Side-chain replacements in a nanobody directed at a Duganella BPSL0067 family protein

The target was a BPSL0067 family protein from Duganella, or possibly one domain of it, and the binder was a 118-residue nanobody (VHH).

Target sequence: MEYRYKGSLAALENAAPVGDGGSVALVCHYAGAPATAVWRPGPRVLDALRVWPGTAIATFAAPTAGYTPMQGQCAALFLAAGPPDAEGRPSYIVILEQAPQQRIQPRIVRRYTPQQVKGLRLADCDNAEAYYLIR

Starting nanobody: QVQLVEYGGGSVQAGGYLRLSCVASGSTSSIIENGWYRQAPGKERELVASISISGRINYADSVKGRFTISRDNAKNTVYLQMNSLKPEDTAVYYCAAFTYGGTPRDYWGQGTQVTVSS

The predicted pose of the binder on its target:
Amino acid sequence: MEYRYKGSLAALENAAPVGDGGSVALVCHYAGAPATAVWRPGPRVLDALRVWPGTAIATFAAPTAGYTPMQGQCAALFLAAGPPDAEGRPSYIVILEQAPQQRIQPRIVRRYTPQQVKGLRLADCDNAEAYYLIR
Amino acid sequence: QVQLVEYGGGSVQAGGYLRLSCVASGSTSSIIENGWYRQAPGKERELVASISISGRINYADSVKGRFTISRDNAKNTVYLQMNSLKPEDTAVYYCAAFTYGGTPRDYWGQGTQVTVSS
């Protein structure tokens, strides 16, 4: 089962944040996602056959882990995939996100190799490889 | 469509500084992120720094503490202040803009050469 906002995503762009303004509140409010304690990773966004616009996605520290609401982890609504690479995988993704005291807005999230993640000390929220559909 | 032009490249000695600028024109209101990339001879193009419309900034580890990305929205201009330059910073520097208006697209400048001599 996937959680998805089916209303106008364009109407959410530049809207005021909901709830506490955190990333989890966005997907719970608009996509109907349940409390984080029951979240489990579905397909990896970059490997899924299709991710519909408005699908609730989140980072998971490992593919078998539950969601941990801590710094560097986040949830968002999927907007689009970037152009495919030579292997047909999206080169990046575009998400719709919120943060406290910021309006809801799109953000590009790039793919990084494990070496790049270590070298750049990236949070999971900054790496498209860390995003999964919420189940 | 977005057009990007880089300025400010050149040659400096190690320990020096340069400031690059990237002027965007065209449909600039759809830009959701700007970035600076570089490509040295025989190497892959790599991210140097990026800045999103929300102000989220990322740097390559090799430039953290030495380079600063910034944006002036009124001038549609993105800057890269490059301090404490090293010979390994020698590359062609490209600015990039990533847009979203229902379909994501990326735009690239022609590049500007930065050469750091020891």
């Amino acid at each position: 089962m996937e959680y998805r906002y089916k209303g106008s995503l364009a109407a959410l762009e530049n809207a005021a944040p909901v709830g506490d303004g955190g990333s989890v509140a966005l997907v719970c409010h608009y996509a109907g996602a349940p409390a984080t304690a029951v979240w489990r990773p579905g397909p990896r966004v970059l490997d899924a056959l299709r991710v519909w616009p408005g699908t609730a996605i989140a980072t998971f520290a490992a593919p078998t882990a539950g969601y941990t609401p801590m710094q560097g982890q986040c949830a968002a609504l999927f907007l689009a995939a970037g152009p495919p690479d030579a292997e047909g995988r999206p080169s990046y993704i575009v998400i719709l996100e919120q943060a406290p005291q910021q309006r809801i807005q799109p953000r590009i999230v790039r793919r990084y190799t494990p070496q790049q993640v270590k070298g750049l000390r990236l949070a999971d929220c900054d790496n498209a490889e860390a995003y999964y559909l919420i189940r | 469509q977005v057009q990007l032009v880089e300025y400010g490249g050149g040659s400096v000695q190690a320990g020096g500084y340069l400031r690059l600028s990237c002027v965007a024109s065209g449909s600039t209101s759809s830009i959701i992120e700007n970035g600076w990339y570089r490509q040295a001879p025989g190497k892959e193009r790599e991210l140097v720094a990026s800045i999103s419309i929300s102000g989220r900034i990322n740097y390559a580890d090799s430039v953290k503490g030495r380079f600063t990305i910034s944006r002036d929205n009124a001038k549609n201009t993105v800057y890269l202040q490059m301090n404490s330059l090293k010979p390994e910073d020698t590359a062609v520097y490209y600015c990039a803009a990533f847009t979203y208006g229902g379909t994501p697209r990326d735009y690239w400048g022609q590049g500007t050469q930065v050469t750091v001599s020891s």

The site lay mainly on target strands, with a hydrophobic surface (L79, A80, Y92, V94, P106, I108) alongside Q105, R107 and R110, and it extended to helical residues G119, L120 and D126. Both chains are numbered sequentially, without an antibody numbering scheme. All structures and effects on binding were computed, not measured. Each mutant was made from and compared with the parent sequence, meaning the best design up to that point. Replacements always refer to the binder.

1. R56K changed a CDR2 arginine that formed a salt bridge with target D126 and lay against target R107 despite their like charges. The replacement left the nanobody an about equally good predicted binder and was not kept. Lysine lost the packing on R107 but retained the salt bridge, suggesting that the charge mattered more than the shape.

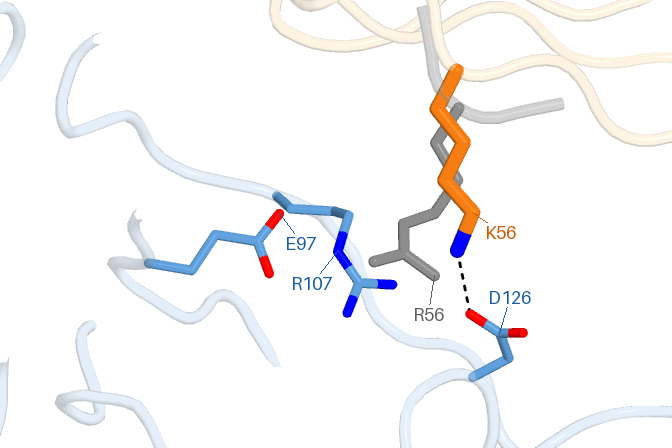
R56K near target E97, R107 and D126, with the old side chain in gray, the new one in orange and target residues in blue. Each close-up shows one of several predicted models, with close polar atoms joined by dashes; some don't hold up in repeat predictions, and the text doesn't count them.

2. R56L and Y100H together replaced that arginine and a CDR3 tyrosine resting on target L79 and V94. The pair greatly weakened predicted affinity, and no reliable binding mode emerged. Leucine cannot form a salt bridge, and histidine is smaller and more polar than tyrosine, so either could have been responsible.

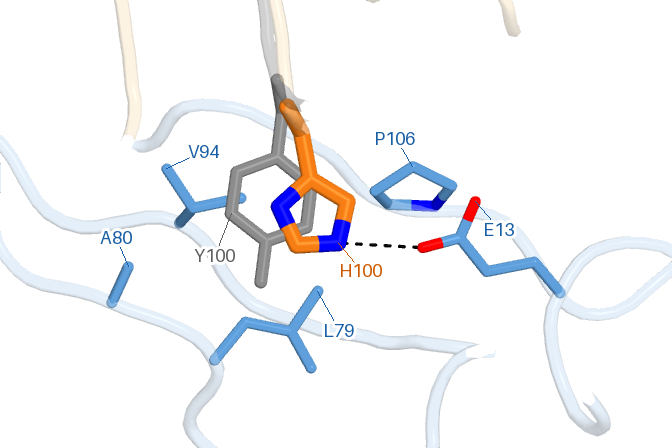
Y100H with target E13, L79, A80, V94 and P106.

3. Y100M alone exchanged the ring on target L79 and V94 for a flexible thioether chain. Predicted binding strength seemed far lower than for the parent sequence. The complex could not be modelled with confidence, which suggested that hydrophobicity alone did not substitute for tyrosine's broad ring.

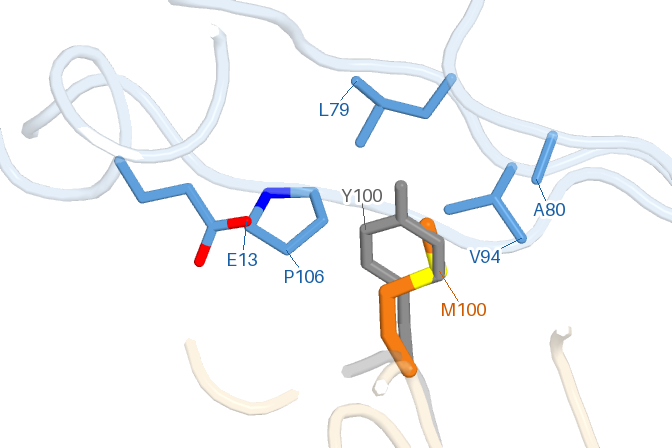
Y100M with target E13, L79, A80, V94 and P106.

4. I32N and I53Y replaced a CDR1 isoleucine contacting target P106 and I108 and a CDR2 isoleucine contacting target Q105 and P106. They left the nanobody a much weaker predicted binder, with no dependable placement on the target. A polar amide on a hydrophobic surface or crowding by the larger tyrosine could each explain this.

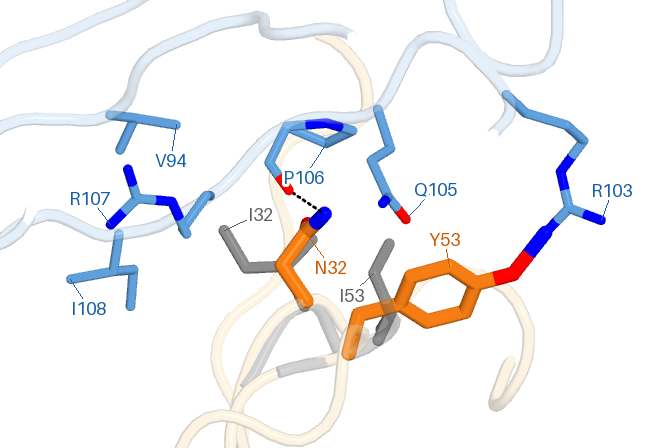
I32N and I53Y with target V94, Q105, P106, R107 and I108, as well as R103.

5. N58L altered a CDR2 asparagine that had no persistent target contact. It improved predicted affinity, and the mutant became the parent sequence. Leucine reached target L122, probably adding a small hydrophobic contact at the edge of the site.

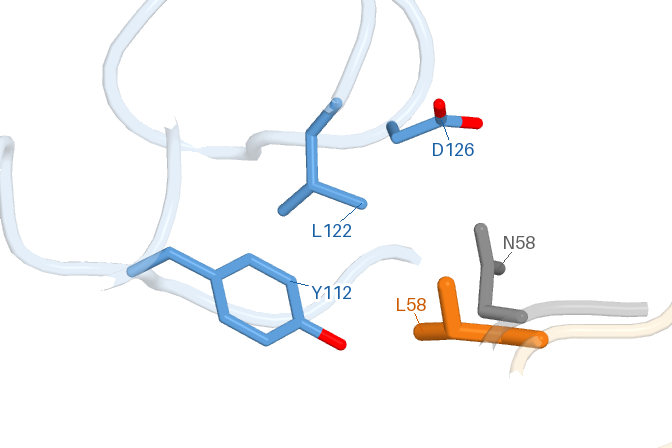
N58L with target Y112, L122 and D126.

6. I53A and F98L shortened the isoleucine on target Q105 and P106 and replaced a CDR3 phenylalanine lying against target I108 and R110. Computed binding strength seemed lower than for the parent sequence. A53 only grazed Q105, while L98 contacted Y92 and I108. Binder Y100 gained contact with target P106, but binder D106 lost a hydrogen bond to target Y92. The smaller side chains probably filled the interface less well, though their effects were not separated here.

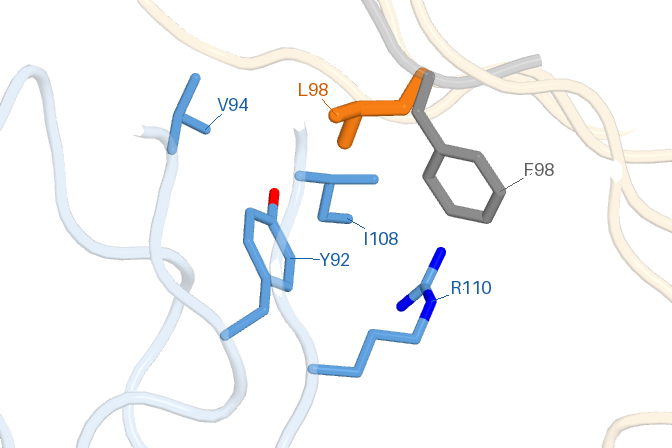
F98L with target Y92, V94, I108 and R110.

7. I53S put a small polar residue in place of the isoleucine touching target Q105 and P106. It left the nanobody a weaker predicted binder. Serine formed a hydrogen bond to Q105, which apparently did not make up for the lost nonpolar packing.

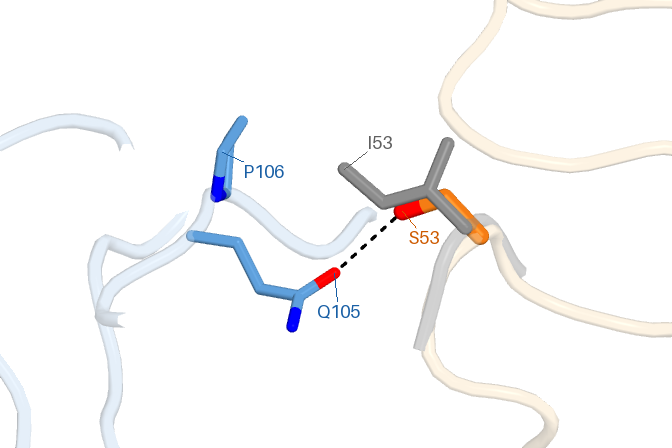
I53S with target Q105 and P106.

8. F98L, now on its own, removed the ring contacting target I108 and R110. It weakened predicted affinity. Leucine again settled on Y92 and I108, while binder I32 lost contact with target I108 and binder I53 with target P106. The ring may therefore have helped to seat the neighboring loops.

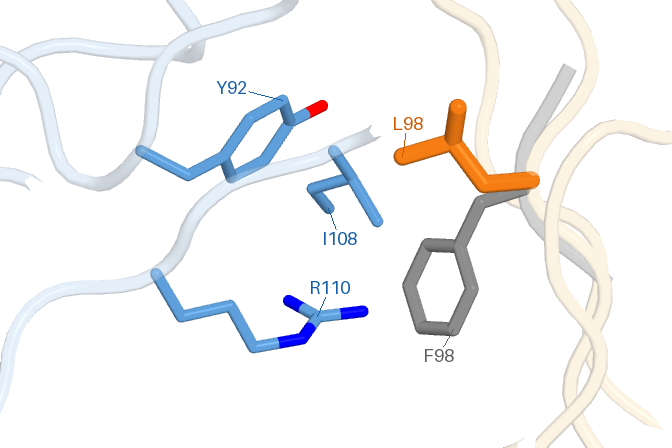
F98L with target Y92, I108 and R110.

9. S54Q and P104Y replaced a CDR2 serine whose backbone hydrogen-bonded to target Q105 and a CDR3 proline nestled against target A80, Y92 and V94. Predicted binding strength seemed far below that of the parent sequence, and the binding mode was uncertain. Tyrosine may have been too bulky for the proline's niche or altered the loop, but a contribution from Q54 could not be excluded.

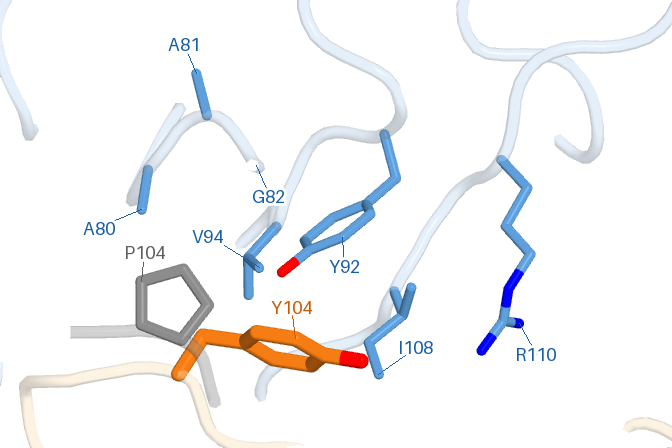
P104Y with target A80, A81, G82, Y92, V94, I108 and R110.

10. E33D and L58Q shortened a CDR1 glutamate, which touched target I108 and formed a salt bridge with target R110, and replaced the leucine on target L122. They left the nanobody a much stronger predicted binder, and both were carried forward. D33 kept both interactions, whereas Q58 only brushed Y112, L122 and D126. Target R110 gained packing from binder L47 and a hydrogen bond from binder S50, and binder D61 gained packing on target L120. Binder I53 lost contact with P106, and F98 with R110. The shorter acid may have drawn R110 into a better-fitting position, but neither replacement was tested alone. The leucine contact at position 58 was evidently dispensable in this combination.

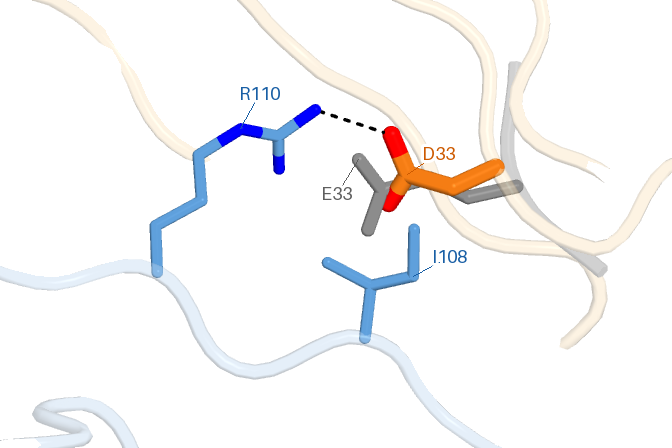
E33D with target I108 and R110.

11. N34L and Y59G changed a CDR1 asparagine with no steady target contact and a CDR2 tyrosine that grazed target L120. The pair weakened predicted affinity. Contacts at both positions were essentially unchanged, but binder I32 lost its packing on target I108. An indirect effect on loop support was plausible, although it could not be assigned to either replacement.

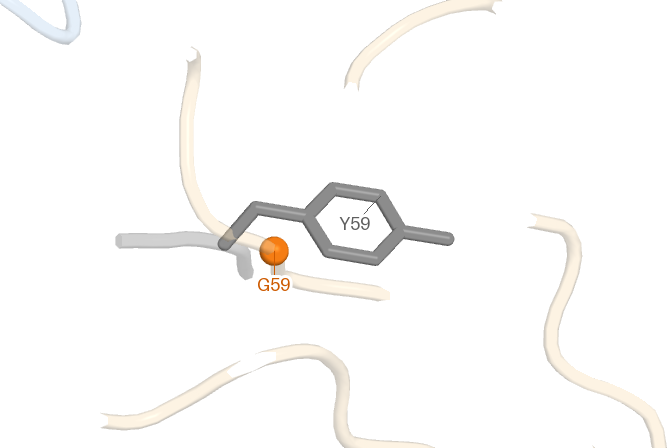
Y59G, with no target residue near enough to be drawn.

12. T103I replaced a CDR3 threonine that made no lasting contact with the target. Computed binding strength seemed higher than for the parent sequence, and the replacement was kept. Isoleucine made no steady contact either, but binder D106 now packed against target P83 and Y92. The benefit may have come through the conformation of CDR3.

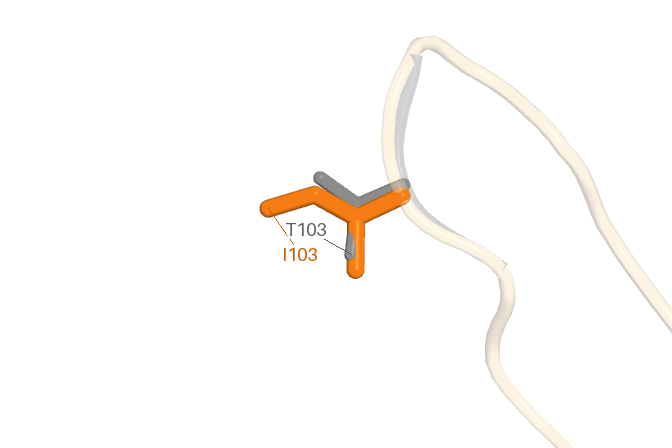
T103I, with no target residue within drawing range.

13. S54A removed the hydroxyl from a CDR2 serine that by now only skimmed target Q102 and Q105. It left the nanobody about as good a predicted binder and was not kept. Alanine made the same marginal contacts, suggesting that the hydroxyl contributed little.

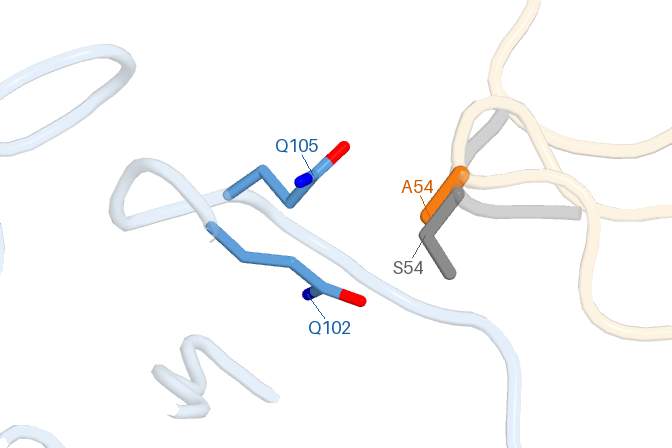
S54A with target Q102 and Q105.

14. I32M and Y100I replaced the isoleucine on target P106 and I108 and the tyrosine that now covered target L79, V94 and P106. They sharply weakened predicted affinity, and no trustworthy complex was obtained. Both new residues were hydrophobic, so the likely problem was shape, at one position or both.

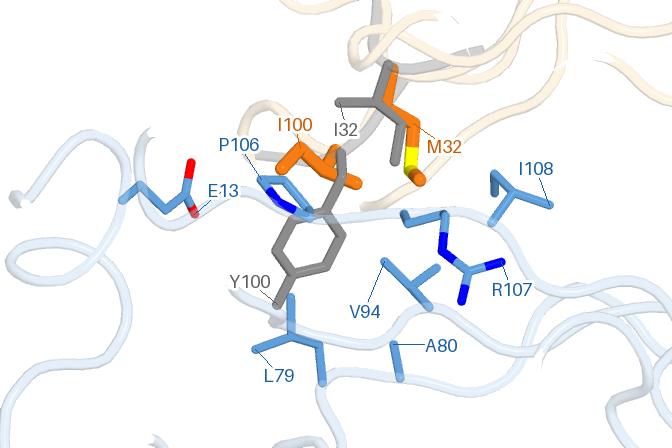
Y100I and I32M, superposed on the earlier design's pose, with target E13, L79, A80, V94, P106, R107 and I108.

15. Y100M was tested again in the current parent sequence, where the tyrosine contacted target L79, V94 and P106. Predicted binding strength again seemed far lower. This time methionine could be placed, touching A80 and V94 but not L79 or P106. Binder I32 lost contact with target I108, and binder D106 lost its packing on target P83 and its hydrogen bond to target Y92. The tyrosine thus appeared to support the interface beyond its own contacts.

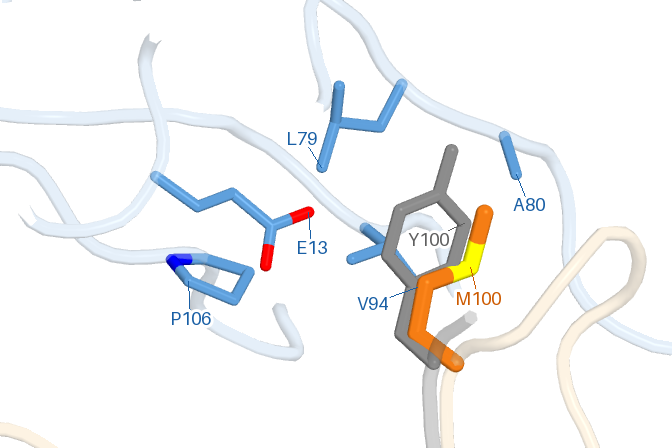
Y100M with target E13, L79, A80, V94 and P106.

16. I32Q and P104S put polar residues in place of the isoleucine on target P106 and I108 and the proline on target A80, Y92 and V94. They left the nanobody a far weaker predicted binder, without a well-defined binding mode. Lost hydrophobic packing at either position, or a more flexible CDR3, may have been the cause.

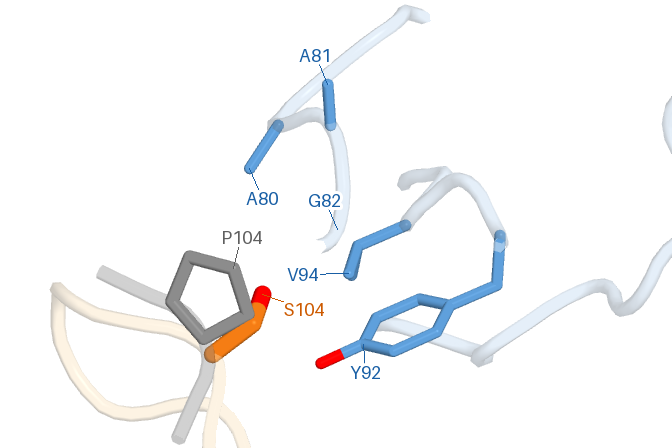
P104S with target A80, A81, G82, Y92 and V94.

The best design was mutant 12, which carried E33D, N58Q (by way of leucine) and T103I. It was predicted to bind far better than the starting nanobody, with a confidently modelled interface.

Final sequence: QVQLVEYGGGSVQAGGYLRLSCVASGSTSSIIDNGWYRQAPGKERELVASISISGRIQYADSVKGRFTISRDNAKNTVYLQMNSLKPEDTAVYYCAAFTYGGIPRDYWGQGTQVTVSS

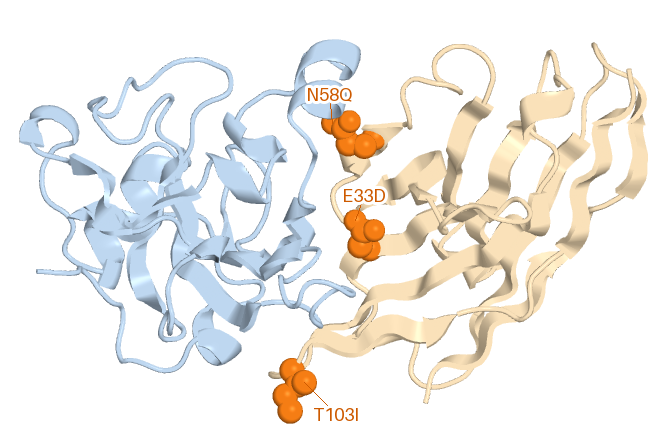
The whole final complex, with the target in pale blue, the binder in pale orange and side chains that differ from the start as orange spheres.

Overall, the predictions favored close-fitting coverage of the target's hydrophobic strands: binder Y100 on L79, V94 and P106, and binder F98 on Y92 and I108, with I53 against target Q105. They also favored keeping binder I32 on P106 and I108 and binder P104 on A80, Y92 and V94, although these two were only changed in pairs. Target R110 was best served by a short acid at binder position 33, tested together with Q58, and was also contacted by binder Y37, L47 and S50. Target D126 paired about equally well with arginine or lysine at binder position 56. Isoleucine was preferred to threonine at position 103, where the binder's nearby D106 met target P83 and Y92, and position 54 accepted serine or alanine. The predictions argued against replacing the aromatic rings at 98 and 100 with aliphatic chains, and against trading the packing at 53 for a small polar side chain, even one that gained a hydrogen bond.